Helical minibinder mutations at the surface of a bacterial DsbA family protein

A histidine lying between two active-site cysteines marks one edge of this site on a bacterial DsbA family protein. Beside it run loops with nonpolar side chains and accessible backbone, and beyond them lies an arginine-rich helix. The binder has 65 residues and meets this surface with two helices. All structures here are computed, and each reported effect rests on a model's scoring of the interface, not on measurement.

Target: MSLTPLVTSRDHQLGVADALVTLVEYGDYECPHCARAHPVVKEMQRRFGEHLRVVFRNFPLAQVHPFALHAAEAAECVAVHGGEDAFWRMHDALFEHQQDSPTSLADERLAAYAEAVGVDGALVVRDLANQAHLDRVREDFRGGVRSGVNGTPSFFVNGERYDGDWTDAEHFASVLGRAAKERGRSMTGMR

Starting binder: QRREFDRLRRELDRLVRAMQRILDREERRGSESPRDDREFRALWERFQRAWGEFQRRSYYDEFFR

Modelled complex:
């Protein structure tokens, strides 16, 4: 399955647009597998540096994860009011705190995480009540369905779904490295 | 246990394809409709329940060697 839609300037991106590898994650902030993948993705960012761009898209499984939808909306709220750096710090906090307690992603906790990254928690409370970011989240998970996402986390490497074992960091790195090499050859061959 | 994982994975794939057909219809038509929205929502709820079952079995297998 190929990624649909492709990455645009509306996506949350960490890295440079012309990086050799773009890694898109469809994820759920309450999914235990996504929290386990988080340090693996951070390790790939560290290993690949400027050659890797990371993109996160929402795929909240609200029927089985009672706080997942609001967590996704709260992260979007932080992005709108605090900018992209605040978004990525909020994104990290949501996964890092996921296992702190059974209510670690409840609305009052989401507001507190937003405060920690410089966004007024009252804006989170207001925006959740008004569903201000629901359409953005809905756009993301409908795109996930188009792309063939069948669970979380789902990864796409330069637009192609990664079907490998993401818990195997060396294998994951080898796939990213191969994609970077292929992209580098294509760009060099244009000369 | 292996058979249960395979059955759940096939069900997840079928539900994704069914949802994709609805989105394709909406794209061709250029608009959403109340009927398509209800059908998509029903499939999305079924998908999530099936994924919840798959997640529990996957998590269980990781803890027992």
């Amino acid at each position: 399955m190929s990624l649909t839609p492709l990455v645009t300037s509306r996506d949350h991106q960490l890295g440079v647009a012309d990086a050799l590898v773009t890694l898109v994650e469809y994820g759920d902030y309450e999914c235990p597998h996504c929290a386990r993948a988080h340090p693996v993705v951070k390790e790939m960012q560290r290993r690949f540096g400027e050659h890797l761009r990371v993109v996160f898209r929402n795929f909240p499984l609200a029927q089985v994860h009672p706080f997942a939808l609001h967590a996704a909306e709260a992260a979007e709220c932080v992005a709108v009011h605090g900018g992209e750096d605040a978004f990525w710090r909020m994104h990290d906090a949501l996964f890092e705190h996921q296992q702190d307690s059974p209510t670690s992603l409840a609305d009052e906790r989401l507001a507190a995480y937003a405060e920690a990254v410089g966004v007024d928690g009252a804006l989170v409370v207001r925006d959740l009540a008004n569903q201000a970011h629901l359409d953005r989240v809905r756009e993301d998970f409908r795109g996930g369905v188009r792309s063939g996402v069948n669970g979380t986390p789902s990864f796409f490497v330069n637009g192609e779904r990664y079907d490998g074992d993401w818990t195997d960091a060396e294998h994951f790195a080898s796939v990213l490295g191969r994609a970077a090499k292929e992209r580098g050859r294509s760009m060099t061959g244009m000369r | 246990q292996r058979r249960e994982f395979d059955r759940l994975r096939r069900e997840l794939d079928r539900l994704v394809r069914a949802m994709q057909r609805i989105l394709d219809r909406e794209e061709r038509r250029g608009s959403e409709s109340p009927r398509d929205d209800r059908e998509f929502r029903a499939l999305w709820e079924r998908f999530q329940r099936a994924w919840g079952e798959f997640q529990r079995r996957s998590y269980y297998d990781e803890f027992f060697r």

Mutations are always in the binder. Each design is made from, and compared with, the working design, which is the best so far and initially the starting binder.

1. The first design is E27->D/W44->N/G52->A/Y59->L. W44 packs against target F59 and F141, E27 and G52 graze target R146 and V64 respectively, and Y59 has no steady partner. The combination is expected to help and becomes the working design. D27 forms a salt bridge with target R146, A52 packs on target V64, N44 keeps only target F141, and L59 brushes target P32, H33 and R36. The new charge pair and methyl group may outweigh the lost aromatic packing, though no mutation is tested alone.

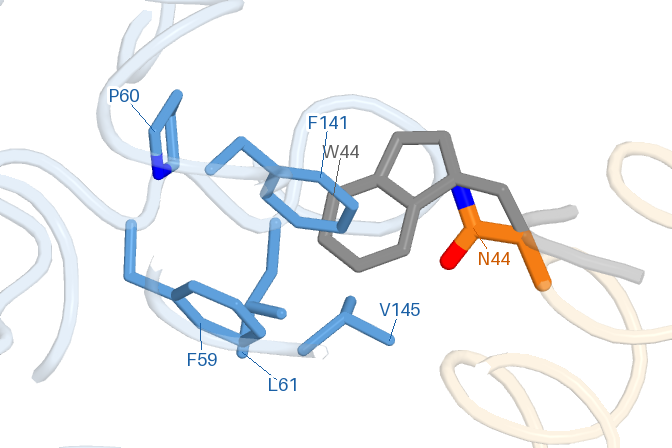
W44->N near target F59 and F141, with the old side chain gray, the new one orange and target residues blue. Dashes in these pictures mark polar contacts in a single prediction; the description keeps to bonds found in a majority of the models.

2. In Q20->E/F40->I/W51->I/E62->W, Q20 starts out hydrogen bonded to the backbone of target V145 and R146. F40 rests on target F141 and V145, W51 covers target H33, L61, G151 and T152, and E62 pairs with target R36. The design ranks far lower, and the model cannot place it reliably. Glutamate cannot donate hydrogen bonds as glutamine does, and isoleucines cover less surface than aromatic rings; either could contribute.

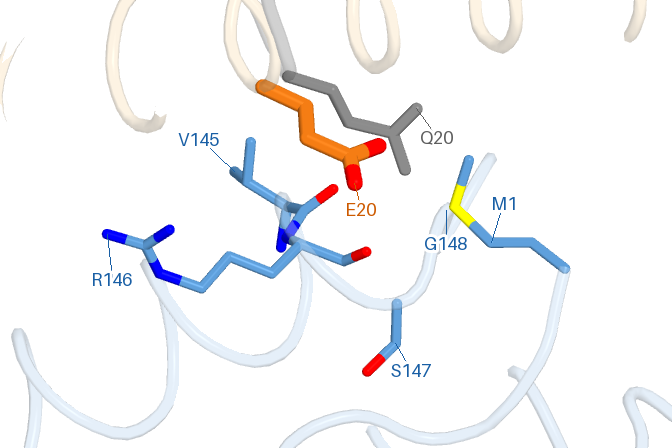
Q20->E beside target V145, R146 and S147.

3. V16->E/E26->I/Q48->M alters a valine lying on target G148 and N150, a glutamate paired with target R142, and a glutamine bonded to the backbone of target A62 and Q63. Binding is predicted to weaken greatly, with no dependable arrangement emerging. Plausible costs are a charge pressed against the target loop and a methionine unable to replace the amide's hydrogen bonds.

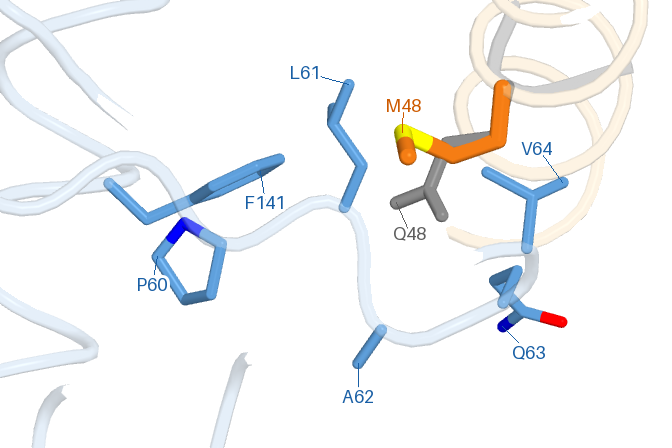
Q48->M, laid onto the working design's pose, near target L61, A62 and Q63.

4. Next comes L23->P/E26->N/D27->E/A52->V. L23 lies across target R142, V145 and R146, E26 and D27 pair with those arginines, and A52 meets target V64. By the score, this design is far inferior. P23 only skims target R142, and N26 and E27 lack steady partners, although V52 retains its packing and binder D24 picks up target R142. Proline probably disturbs the first helix while also removing leucine's nonpolar cover.

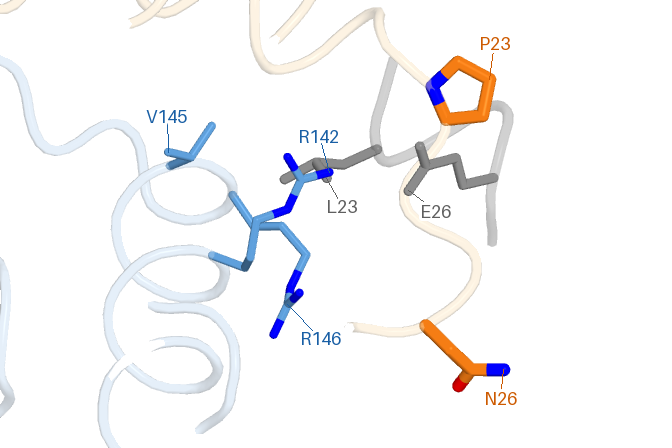
L23->P/E26->N facing target R142, V145 and R146.

5. R9->Y/V16->W/W51->N replaces R9, which is at the fringe near target D163, along with V16 and W51, which both rest on the target's G148 to T152 loop. The set is expected to hurt badly, and the binder's position becomes uncertain. Tryptophan may be too bulky at 16, and asparagine too small at 51.

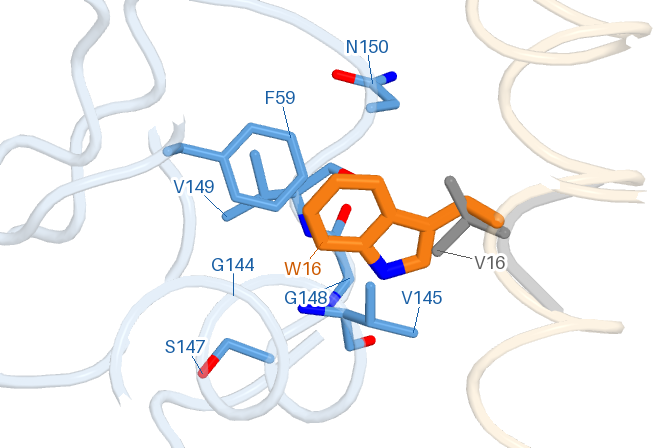
V16->W, laid onto the working design's pose, beside target G148, V149 and N150.

6. In E32->V/E45->Y/F47->L/E62->V, the outgoing E32 and E62 pair with target R142 and R36, E45 grazes target Q63, and F47 packs on target F59 and N150. The ranking is essentially unchanged, and the working design stays. Both salt bridges vanish, as does the bond from binder Q55 to target H65, and L47 keeps only target N150. Meanwhile Y45 packs on target Q63, and binder Y60 reaches target H33 and W166. The gains may offset the losses, or the lost contacts may matter little.

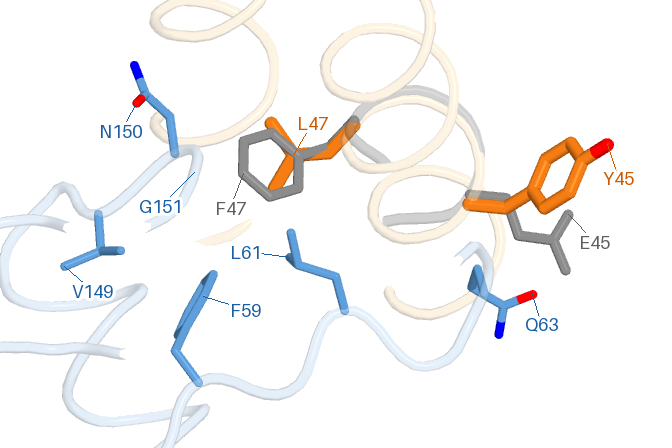
F47->L/E45->Y near target F59, Q63 and N150.

7. Q20->P/F47->M/L59->Q changes the backbone-bonding Q20, the F47 that rests on target F59 and N150, and L59, which is loosely placed near target H33. This design ranks much lower. M47 preserves the phenylalanine's partners, but P20 merely packs on target V145, and the bond from binder D13 to target N150 disappears. The proline is the likeliest culprit, since it both removes the amide and strains the helix.

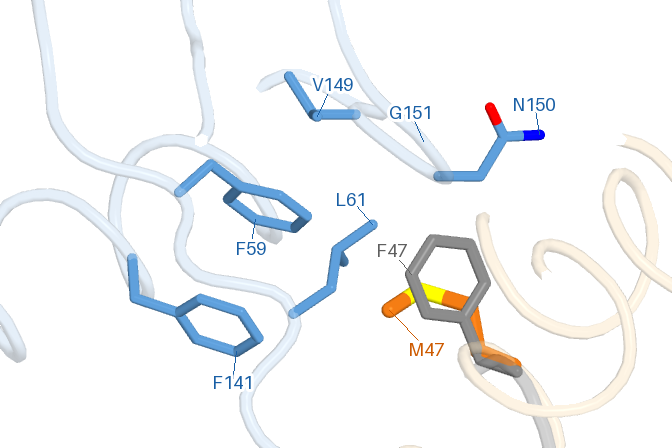
F47->M among target F59, L61 and N150.

8. L12->S/R17->Y/F47->I takes F47 off target F59 and N150 and replaces L12 and R17, which only brush target N150 and M1. It is predicted to weaken binding. S12 packs on target N150, Y17 finds no steady partner, and I47 retains just a slight touch of target N150. Binder W51 also loses target L61 and G151. Because leucine at 47 is tolerated in design 6, isoleucine's branching near the backbone may be a poorer fit.

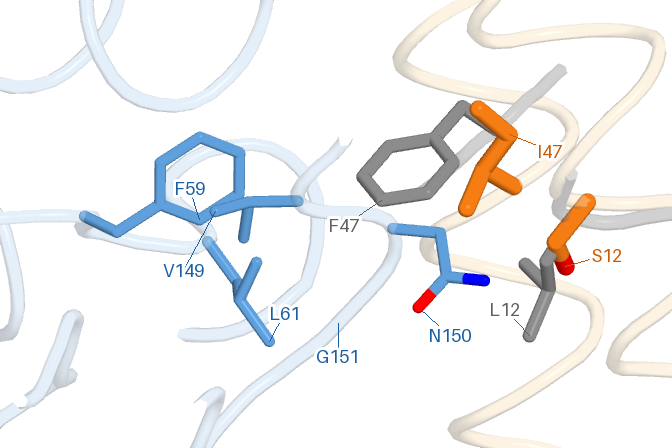
F47->I/L12->S near target F59 and N150.

9. With L23->F/E26->L/F47->R/E62->D, the mutations fall on the packing residues L23 and F47 and on the glutamates paired with target R142 and R36. The result is markedly inferior by the score. F23 and R47 keep their predecessors' partners, and R47 adds a hydrogen bond to the backbone of target N150. However, both salt bridges go, and binder N44 leaves target F141. A positive charge beside target F59 may cost more than its hydrogen bond returns.

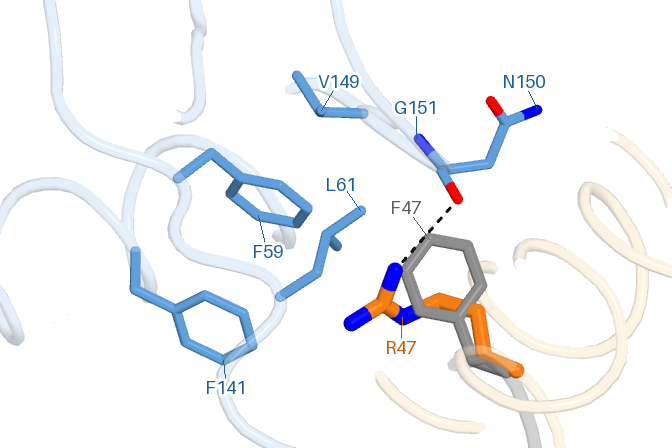
R47, from F47->R, near target F59, F141 and N150.

10. L23->F/N44->Y/E62->D revisits L23 on the arginine-rich helix and E62 at target R36, and also changes N44, which touches target F141. It is expected to hurt. F23 keeps the same neighbors, Y44 adds a bond to the backbone of target P60, and the shorter D62 hardly reaches target R36. These contacts do not readily explain the decline.

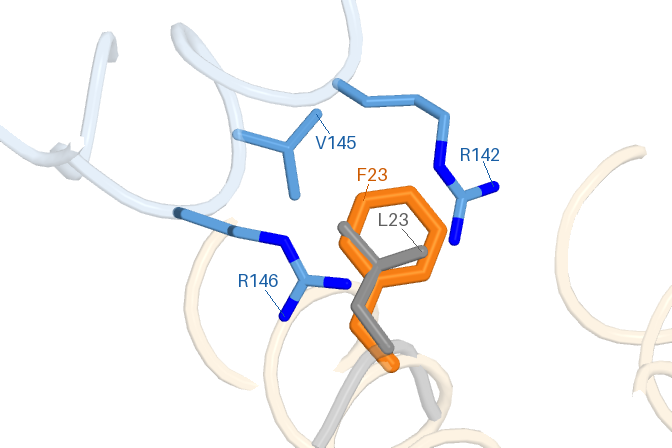
L23->F against target R142, V145 and R146.

11. In R17->L/D27->S/F40->V, R17 initially skims target M1, D27 pairs with target R146, and F40 covers target F141 and V145. The design falls far down the ranking and yields no trustworthy complex. Valine probably underfills the nonpolar patch, and serine gives up a charge pair; their separate costs are unknown.

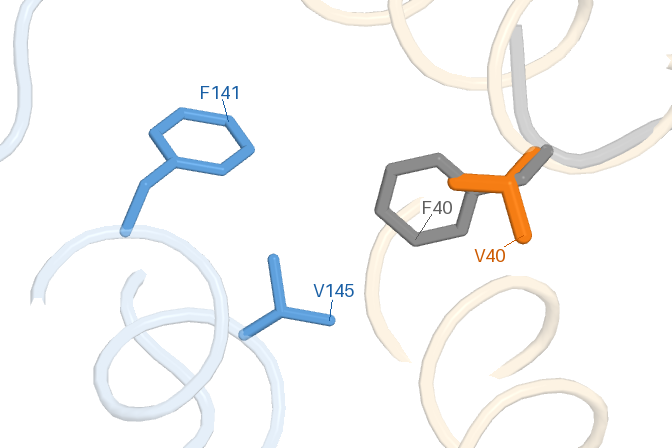
F40->V opposite target F141 and V145.

12. L12->F/L23->F/F40->R replaces L12, at the margin of target N150, and L23 and F40, which share target V145. A large weakening of binding is predicted, and the docking is unresolved. Arginine at 40 would bring charge to a nonpolar patch flanked by target arginines, though the added phenylalanines may also crowd the interface.

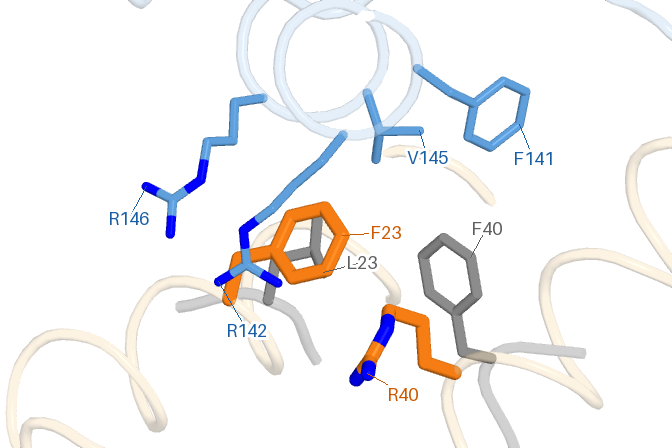
L23->F/F40->R near target F141, R142, V145 and R146.

13. E26->S/R49->L/E62->R exchanges the glutamates paired with target R142 and R36, plus R49, which grazes target V64. The design ranks about level and is not carried forward. S26 has no steady contact, L49 still grazes target V64, and R62 sits near the like-charged target R36, while binder S58 gains a bond to target H33. These salt bridges appear dispensable, perhaps because water competes for them, so their loss alone is unlikely to explain the earlier declines.

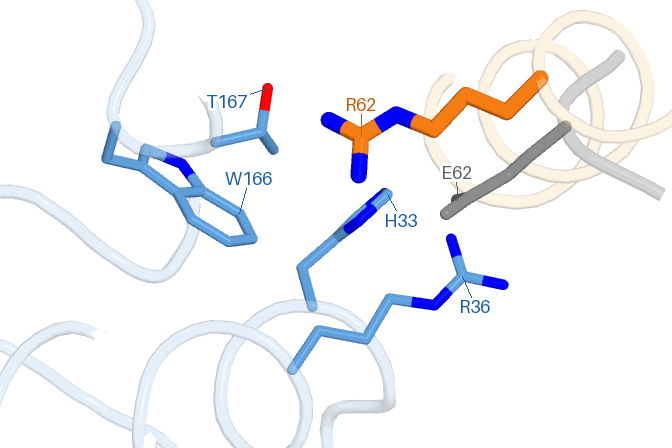
E62->R near target H33 and R36.

14. In V16->L/M19->F/Q55->H, V16 begins on target G148 and N150, M19 lightly touches target V145, and Q55 meets target P32 and bonds to target H65. The mutations are expected to hurt considerably, and the model settles on no credible placement. Every replacement tried at 16 is larger than valine and accompanies a steep decline, suggesting limited room, although none is isolated.

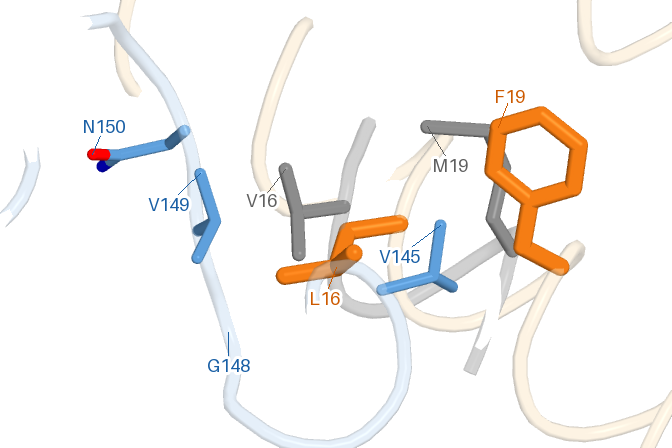
V16->L/M19->F beside target V145, G148 and N150.

15. R3->A/D13->N/W51->Y involves R3, which has no steady target contact, D13, bonded to target N150, and W51, spread over target H33, L61, G151 and T152. This design is superior by the score and becomes the working design. A3 remains without a partner, and N13 preserves the hydrogen bond. Y51 gives up target H33 but still packs on target L61 and G151, and it bonds to the backbone of target T152. A ring bearing a hydroxyl plausibly suits this mix of nonpolar surface and open backbone, though the credit may be shared.

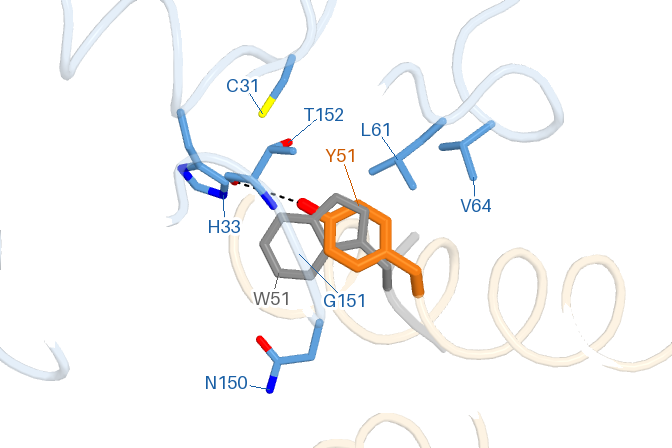
W51->Y among target L61, G151 and T152.

Design 15 is the best overall, ranking above the start with a confidently predicted interface. It carries R3->A/D13->N/E27->D/W44->N/W51->Y/G52->A/Y59->L.

Final binder: QRAEFDRLRRELNRLVRAMQRILDREDRRGSESPRDDREFRALNERFQRAYAEFQRRSLYDEFFR

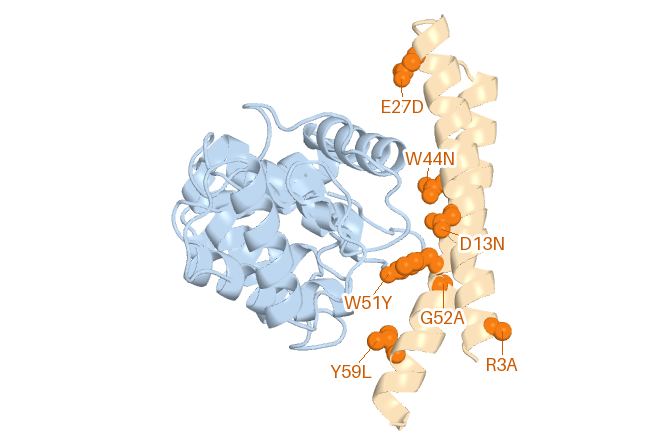
The final complex, with the target pale blue, the binder pale orange and side chains that differ from the start as orange spheres.

The predictions, all drawn from grouped mutations, favor a nonpolar core with polar groups that reach the target's backbone. The core needs a compact valine at binder position 16 against target G148 and N150, leucine at 23 and phenylalanine at 40 around target V145, and phenylalanine, or possibly leucine, at 47. Tyrosine at 51 offers both packing and a backbone hydrogen bond, while glutamines at 20 and 48 engage the backbone of the target's helix and loop. N13, D27, N44 and A52 belong to the favored combinations, whereas the binder's salt bridges from 26, 32 and 62 appear more negotiable. The predictions disfavor proline in the first helix, extra bulk at 16 or 23, charge at 16, 20, 40 or 47, and smaller, nonaromatic side chains at 40 or 51.